The starting design was a 63-residue helical minibinder, modelled with its second and third helices lying against a helix of the target, a DinB-like domain-containing protein from Algoriphagus.

Target sequence: MEEANRIKSLFAKQFDGKPWLGVNFTEKLQEVTPEMAAYKITPDTNSIWEILNHIIGWREVVLQGFPQNGYITPSHNYLHPVENTSYLEWEHTLVRLKDSQQDWTEFFETLDESIFDQPFGDKPYTYYELMLGILHHDIYHLGQISLLIKLIPKRLK

Starting binder: MRRSRSEIVRELYDRPAAAGYPPPSDPNATEAERRAYREAVVEFGKREGDESAAIEVLREYRQ

Predicted complex (target, then binder):
């Protein structure tokens, strides 16, 4: 339980606490309106909203895959086009992110650490590496979101 | 007759409960049931045109 608690703490700090990196996920997303979230800098870049859907999708599918030792990466990679850009739909997206965070917190509180060194199905990594991979994935995309906020035209802010 | 903001929020709170989703105040509700309630609030907000009230309910959860 000791290492699971350390990982849980890192997840919590990065989400809405005081991480070493200085900015948490919830704080950064407070800067984002639905209009900003939907905006694409170029046709070939993902919007903030698409990136957030991708984060949520991976958080969900990886966690759901633990009991069955696997998951399938869908062709859309959870980068779903955002068709409804209402404030309600944005709020719902933020709720889904918080729900995913609560699901991961509960997982860390109840997991048996004996799984850490076990291979995750036929993947070339362990459960431990996958769990840290989700944290790294959050941080990677938080950097992208932070940059996109700076690049979005002032008229959208 | 025009409903107040408080009346609209209260009605959105009650409609999921009437459909079998326990309200946030129910101490016996599971997290799955609480999540289903929040999803129902979104659907009722969209269907009934009360999106502002649905947003307020969801923001209370996020705080």
């Amino acid at each position: 339980m000791e290492e699971a608690n350390r990982i849980k703490s890192l997840f919590a700090k990065q989400f809405d606490g005081k991480p070493w990196l200085g900015v948490n996920f919830t704080e950064k997303l407070q800067e984002v309106t639905p209009e900003m979230a939907a905006y694409k800098i170029t046709p070939d870049t993902n919007s903030i909203w698409e990136i957030l859907n991708h984060i949520i999708g991976w958080r969900e599918v990886v966690l759901q895959g633990f009991p069955q030792n696997g998951y399938i990466t869908p062709s859309h990679n959870y980068l779903h086009p955002v068709e409804n850009t209402s404030y309600l739909e944005w709020e719902h997206t933020l709720v889904r992110l918080k729900d995913s965070q609560q699901d991961w917190t509960e997982f860390f509180e109840t997991l048996d650490e004996s799984i850490f060194d076990q291979p995750f199905g036929d993947k070339p990594y362990t459960y431990y590496e996958l769990m840290l991979g989700i944290l790294h994935h959050d941080i990677y995309h938080l950097g992208q979101i932070s940059l996109l906020i700076k690049l979005i035209p002032k008229r959208l802010k | 007759m025009r409903r107040s903001r408080s009346e609209i929020v209260r009605e959105l709170y009650d409609r999921p409960a009437a459909a079998g989703y326990p309200p946030p105040s129910d101490p016996n509700a599971t997290e799955a049931e609480r999540r289903a309630y929040r999803e129902a609030v979104v659907e009722f907000g969209k269907r009934e045109g009360d999106e502002s009230a649905a947003i307020e309910v969801l923001r209370e959860y996020r705080q």

Binder helix 3 covered the target's nonpolar Y87, L88, L94 and V95 and formed salt bridges to its E91. Helix 2 lay over the target's H92 and offered basic side chains to its E89, D99 and D103.

All structures and binding outcomes here were predicted by computation, not measured. Each step mutated the template, meaning the best design so far, and was compared with it.

## Step 1: I55V and Y61A

On binder helix 3, I55 rested against the target's Y87, L88 and E91, while Y61 covered V95, K98 and D99, with hydrogen bonds to the last two. Shortening both left predicted affinity about the same. V55 kept only L88, and A61 just grazed K98. New contacts from binder residues R38, L58 and Q63 may have compensated. Neither mutation was kept.

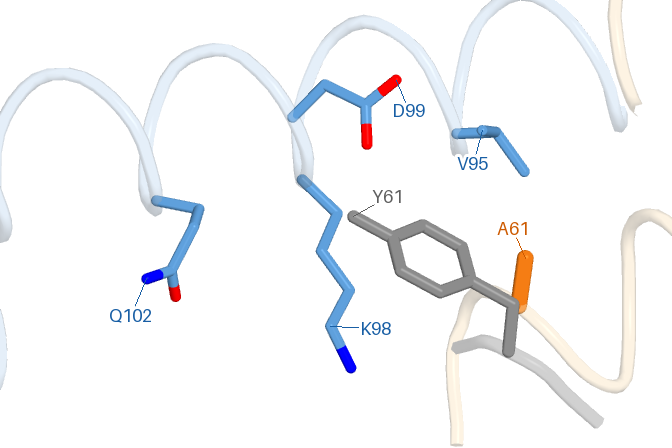
Y61A, with the old side chain in gray, the new one in orange, and target residues V95, K98, D99 and Q102 in blue. Only one of the repeated predictions is pictured each time, with dashes for its possible hydrogen bonds; the text follows the consensus of the predictions, so the two can differ.

## Step 2: R38Y

R38, on binder helix 2, formed a salt bridge with the target's D99. With tyrosine there, the modelled interaction got much weaker, and the binder could no longer be placed reliably. This template probably depended on the arginine's charge to offset the acidic surface around D99.

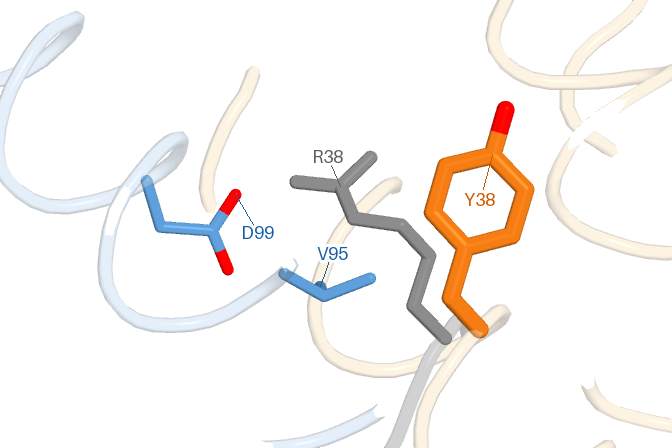
R38Y, overlaid on the template's pose, with target residues V95 and D99.

## Step 3: R62Q

Near the binder's C-terminus, R62 bridged to the target's E91, leaned on L94 and V95, and made a backbone hydrogen bond to K98. Predicted affinity fell with glutamine. Q62 only brushed V95 and K98, and the binder's L58 and Y61 lost hold of V95, although its E51 gained a hydrogen bond to target S86. The cost may reflect a wider shift of helix 3 more than the missing arginine contacts.

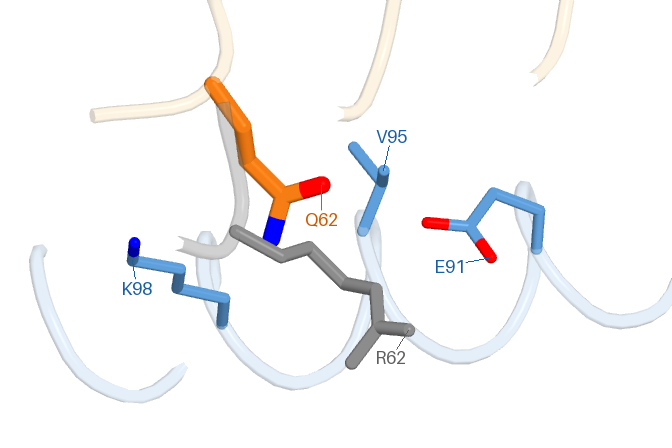
R62Q, with the old binder overlaid on the new pose, beside target residues E91, V95 and K98.

## Step 4: G45F and R62S

G45, on binder helix 2, hardly reached the target's L88, whereas R62 spanned E91, L94, V95 and K98. The pair was computed to be roughly neutral and was not kept. F45 found no lasting partner and S62 made only faint contact, while helix 2 traded some contacts for others. R62 therefore appeared dispensable, at least alongside F45.

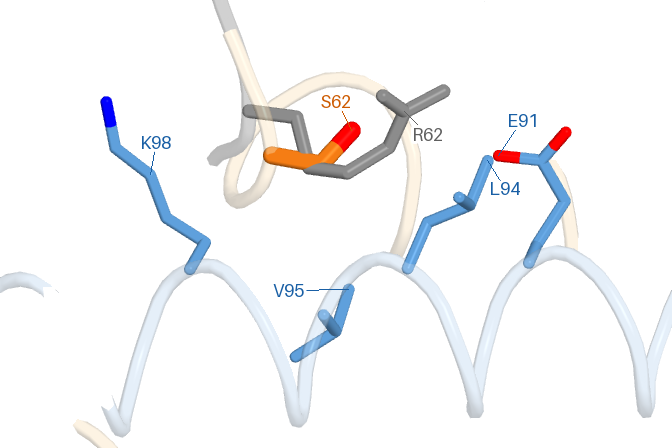
R62S with target residues E91, L94, V95 and K98.

## Step 5: R38Y and I55L

This step replaced the binder's R38, partner of target D99, together with I55, which sat against the target's Y87, L88 and E91. The result was a large predicted loss, with no dependable binding mode. R38Y alone had done similar damage, so little could be learned about leucine at position 55.

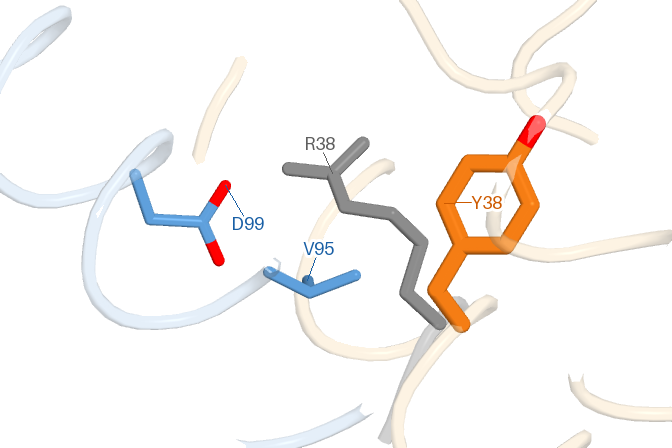
R38Y in the double mutant, overlaid on the template's pose, with target residues V95 and D99.

## Step 6: R35E and L58I

The binder's R35 paired with target D99 and D103, and its L58 lay against target E91 and V95. Predicted affinity fell sharply, and the docking became uncertain. A glutamate facing two aspartates would probably be repelled, and a β-branched isoleucine might fit less well than leucine, but the two effects were not separated.

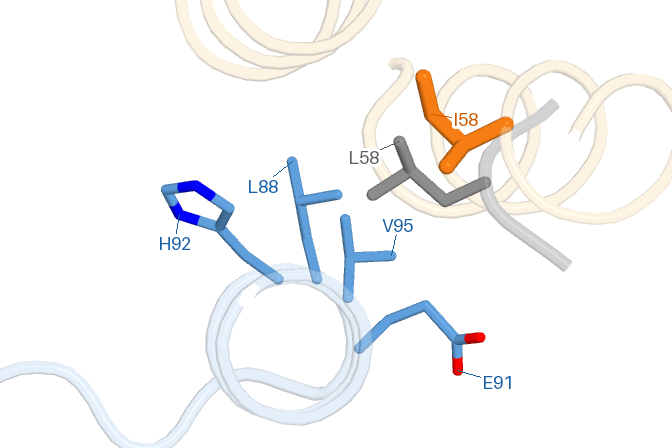
L58I, overlaid on the template's pose, with target residues L88, E91, H92 and V95.

## Step 7: R59M and Y61A

On binder helix 3, R59 formed a salt bridge with the target's E91, and Y61 contacted V95, K98 and D99. This variant was expected to be a weaker binder, and its position on the target was unresolved. Because Y61A had been tolerated alongside I55V, suspicion fell on the lost positive charge at position 59, though the combination could also have been responsible.

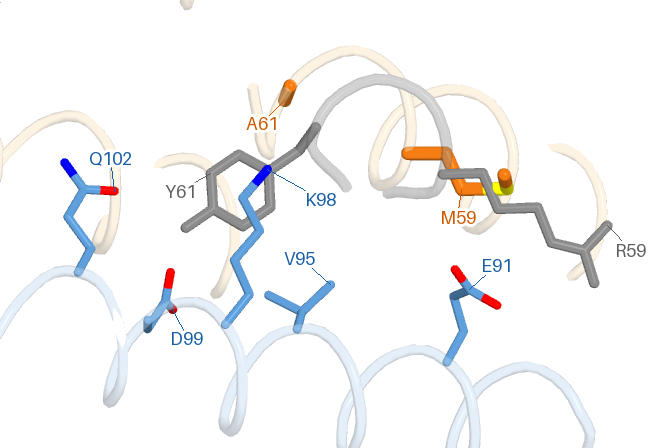
R59M and Y61A, overlaid on the template's pose, with target residues E91, V95, K98, D99 and Q102.

## Step 8: R35H and V42S

Both sites lay on binder helix 2, where R35 engaged the target's D99 and D103 and V42 touched its H92. The change was computed to be strongly unfavorable, and no trustworthy arrangement emerged. Histidine is shorter than arginine and mostly uncharged, while serine gives up valine's nonpolar surface. Either could have loosened the helix's hold.

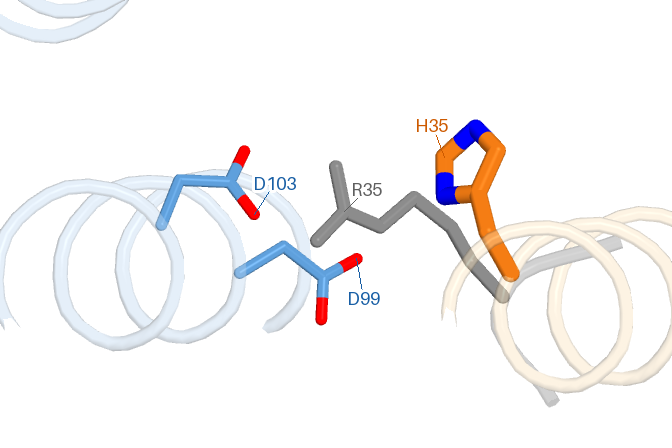
R35H, overlaid on the template's pose, with target residues D99 and D103.

## Step 9: R62F

An aromatic ring replaced the binder arginine that reached target E91, L94, V95 and K98. The modelled interaction held steady, and the template was retained. F62 only skimmed K98, while the binder's R38, K46 and Q63 picked up contacts with target V95, L88 and K98, respectively. The contacts did not clearly explain why phenylalanine was tolerated when glutamine was not.

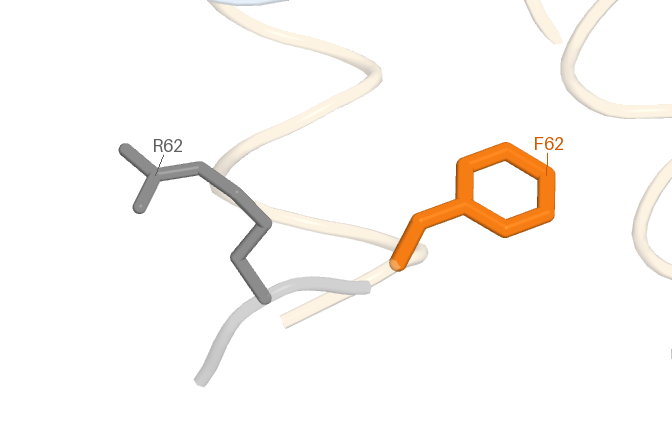
R62F, with the old binder overlaid on the new pose and no target residue near enough to draw.

## Step 10: A54R and I55F

These neighbors on binder helix 3 both touched the target's L88, with I55 also reaching Y87 and E91. Enlarging them brought a steep predicted loss and left the binder without a well-defined placement. There was probably too little room against L88 for one or both bulky side chains.

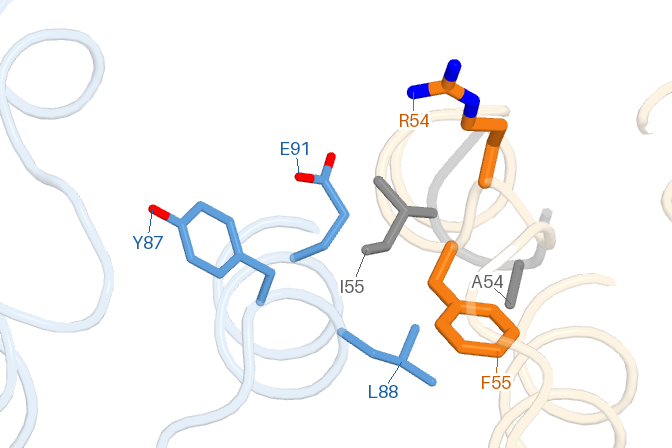
A54R and I55F, overlaid on the template's pose, with target residues Y87, L88 and E91.

## Step 11: L58F

The binder's L58 nestled between target E91 and V95, one helical turn apart. Phenylalanine made the modelled interaction far weaker, and no convincing complex was obtained. Since both residues are hydrophobic, the likely problem was shape, with a rigid ring crowding a space that suited leucine.

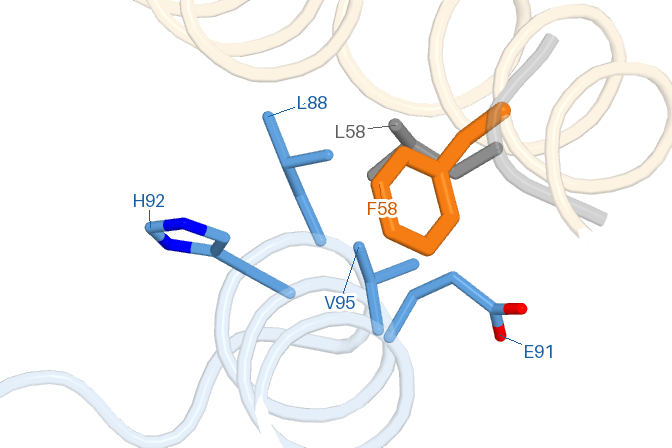
L58F, overlaid on the template's pose, with target residues L88, E91, H92 and V95.

## Step 12: E31S

E31, on binder helix 2, held a negative charge close to the target's D99. With serine in its place, predicted affinity rose greatly. S31 hydrogen-bonded to target D103, and the binder's R34 joined the interface, touching Q102 and bridging to D103 and E106. Meanwhile, binder R35 gave up its bridges to D99 and D103. Removing the carboxylate probably relieved repulsion and let R34 settle onto the acidic patch. This variant became the template.

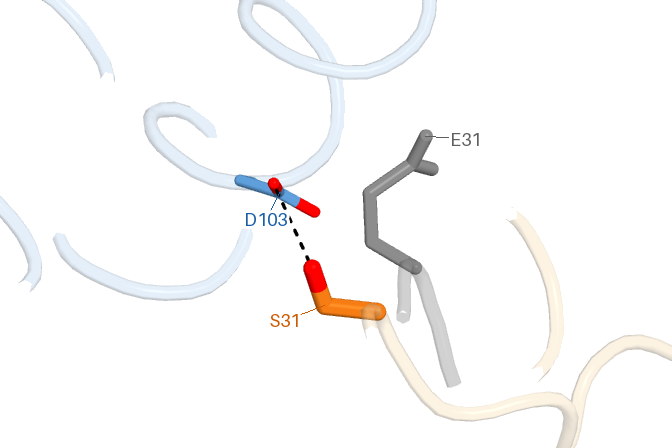
E31S, with the old binder overlaid on the new pose, beside target residue D103.

## Step 13: F44W

F44, on binder helix 2, had no persistent contact with the target. Tryptophan made no appreciable difference to predicted affinity and was not adopted. It too stayed off the interface, which probably explains the indifference.

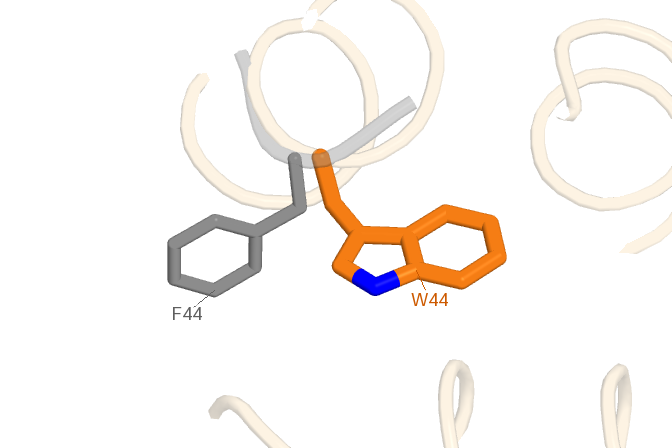
F44W, with no target residue near enough to draw.

## Step 14: R38Y and S52D

In the new template, binder R38 lay along the target's H92, V95 and R96, bridging to D99 but sitting near the like charge of R96. Binder S52 was off the interface. The pair was computed to be about neutral and was not kept. Y38 covered H92, V95, R96 and D99, and the binder's R34 added a bridge to D99. That substitute bridge may explain why tyrosine was tolerated here after being so costly in step 2.

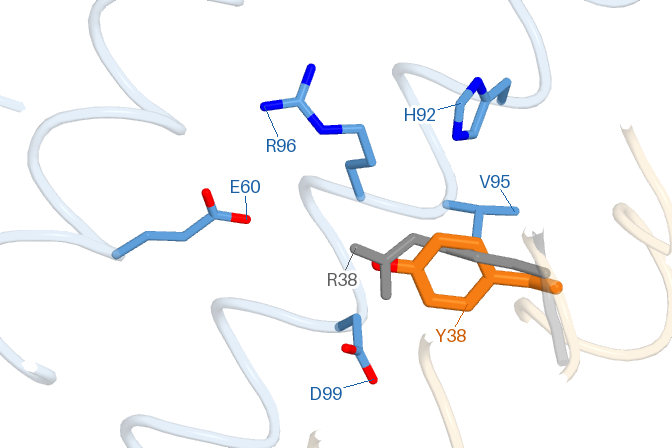
R38Y with target residues E60, H92, V95, R96 and D99.

## Step 15: R59K

The binder's R59 both leaned on the target's E91 and formed a salt bridge with it. Predicted affinity scarcely moved with lysine, so arginine stayed. K59 still touched E91 but lost the bridge, suggesting that a long, positive side chain nearby was enough.

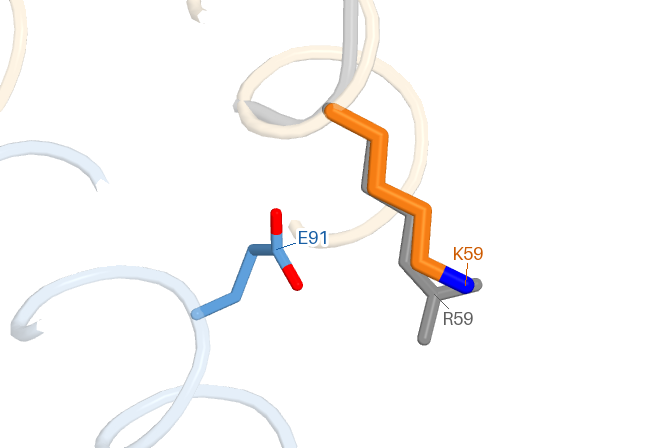
R59K with target residue E91.

## Step 16: S6R and E39D

S6, on binder helix 1, made no regular target contact, and E39, on helix 2, only glanced off the target's H92. Together the mutations gave a predicted loss. Yet D39 hydrogen-bonded to H92, binder R35 regained its bridge to target D103, and R6 stayed off the interface. The contacts did not account for this outcome.

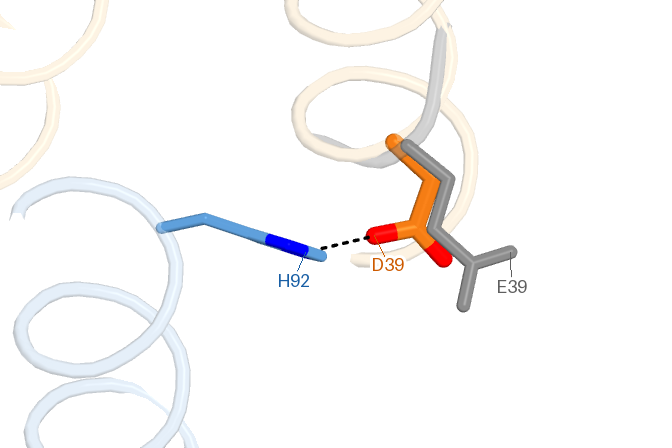
E39D with target residue H92.

## Step 17: P16L and R38Y

P16, on binder helix 1, lay outside the interface, while R38 contacted the target's H92, V95, R96 and D99. The modelled interaction got stronger, and both mutations entered the template. Y38 spread over the same residues without putting a positive charge beside R96. Binder R34 bridged to target D99, and binder R35 reached target E60, though it also neared R96.

L16 did not engage the target. Since R38Y had been neutral with S52D, leucine may have helped indirectly through the binder's fold, or D52 may have masked a benefit of tyrosine. Neither mutation could be credited alone.

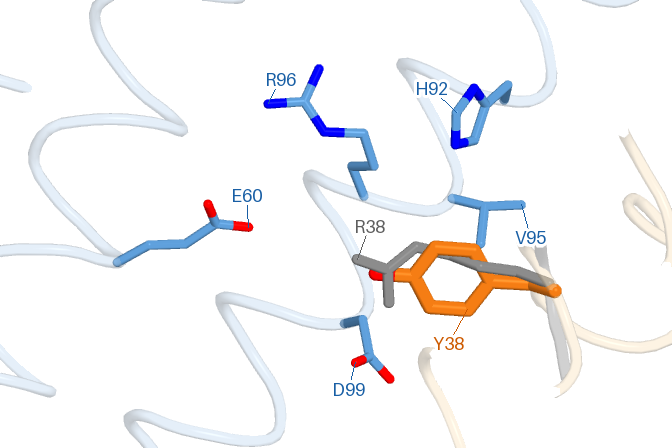
R38Y in the variant carrying P16L, with target residues E60, H92, V95, R96 and D99.

## Step 18: R34Y

The binder's R34 now bridged to target D99, D103 and E106 and rested on Q102. The tyrosine variant was expected to be a much weaker binder. Y34 made no stable contact, and the links from binder S31 to target D103 and from binder R35 to target E60 also vanished. A neutral ring apparently could not replace a charge shared among several carboxylates.

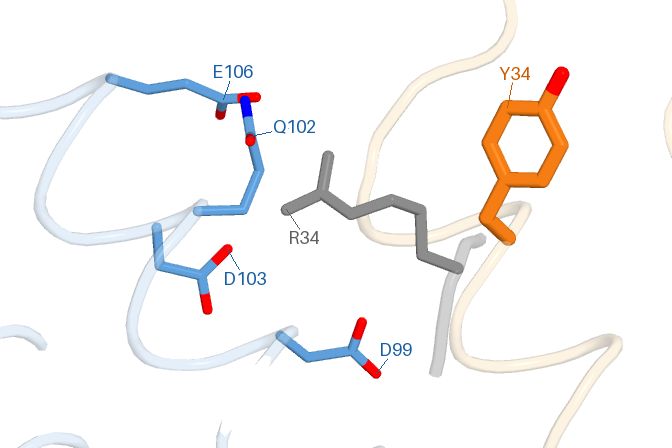
R34Y with target residues D99, Q102, D103 and E106.

## The final design and what the target favors

The best design came from step 17 and carried P16L, E31S and R38Y, a large predicted gain over the start.

Final binder: MRRSRSEIVRELYDRLAAAGYPPPSDPNATSAERRAYYEAVVEFGKREGDESAAIEVLREYRQ

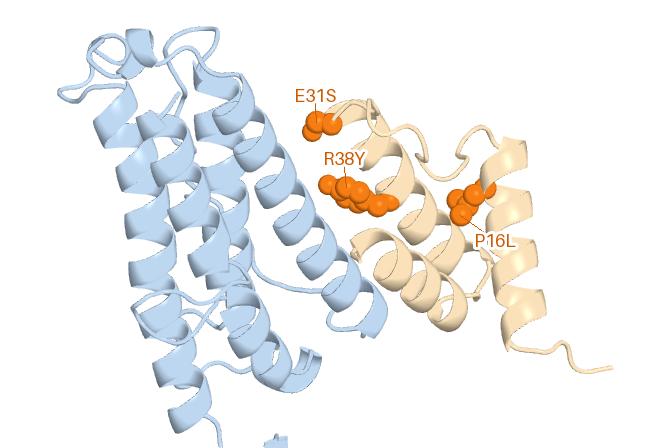
The final complex, with the target in pale blue, the binder in pale orange, and the side chains changed by P16L, E31S and R38Y as orange spheres.

The predictions favor a binder that meets the target's acidic D99, D103 and E106 with arginine at position 34 and a small, neutral hydrogen-bonding residue at 31. Once R34 is engaged, tyrosine at binder position 38 can cover the target's H92, V95 and R96. They also favor compact nonpolar side chains along the target's Y87, L88, H92 and V95, supplied by the binder's V42, A54, I55 and L58, with the clearest evidence at 58. Basic residues at binder positions 46 and 59 complement target E89 and E91, while 61 and 62 tolerate some substitutions but not others.

The changes to avoid, by these predictions, are placing acidic residues opposite D99 and D103, removing an arginine from that patch when no other can take over, and adding bulk at binder position 58 or at 54 and 55 together.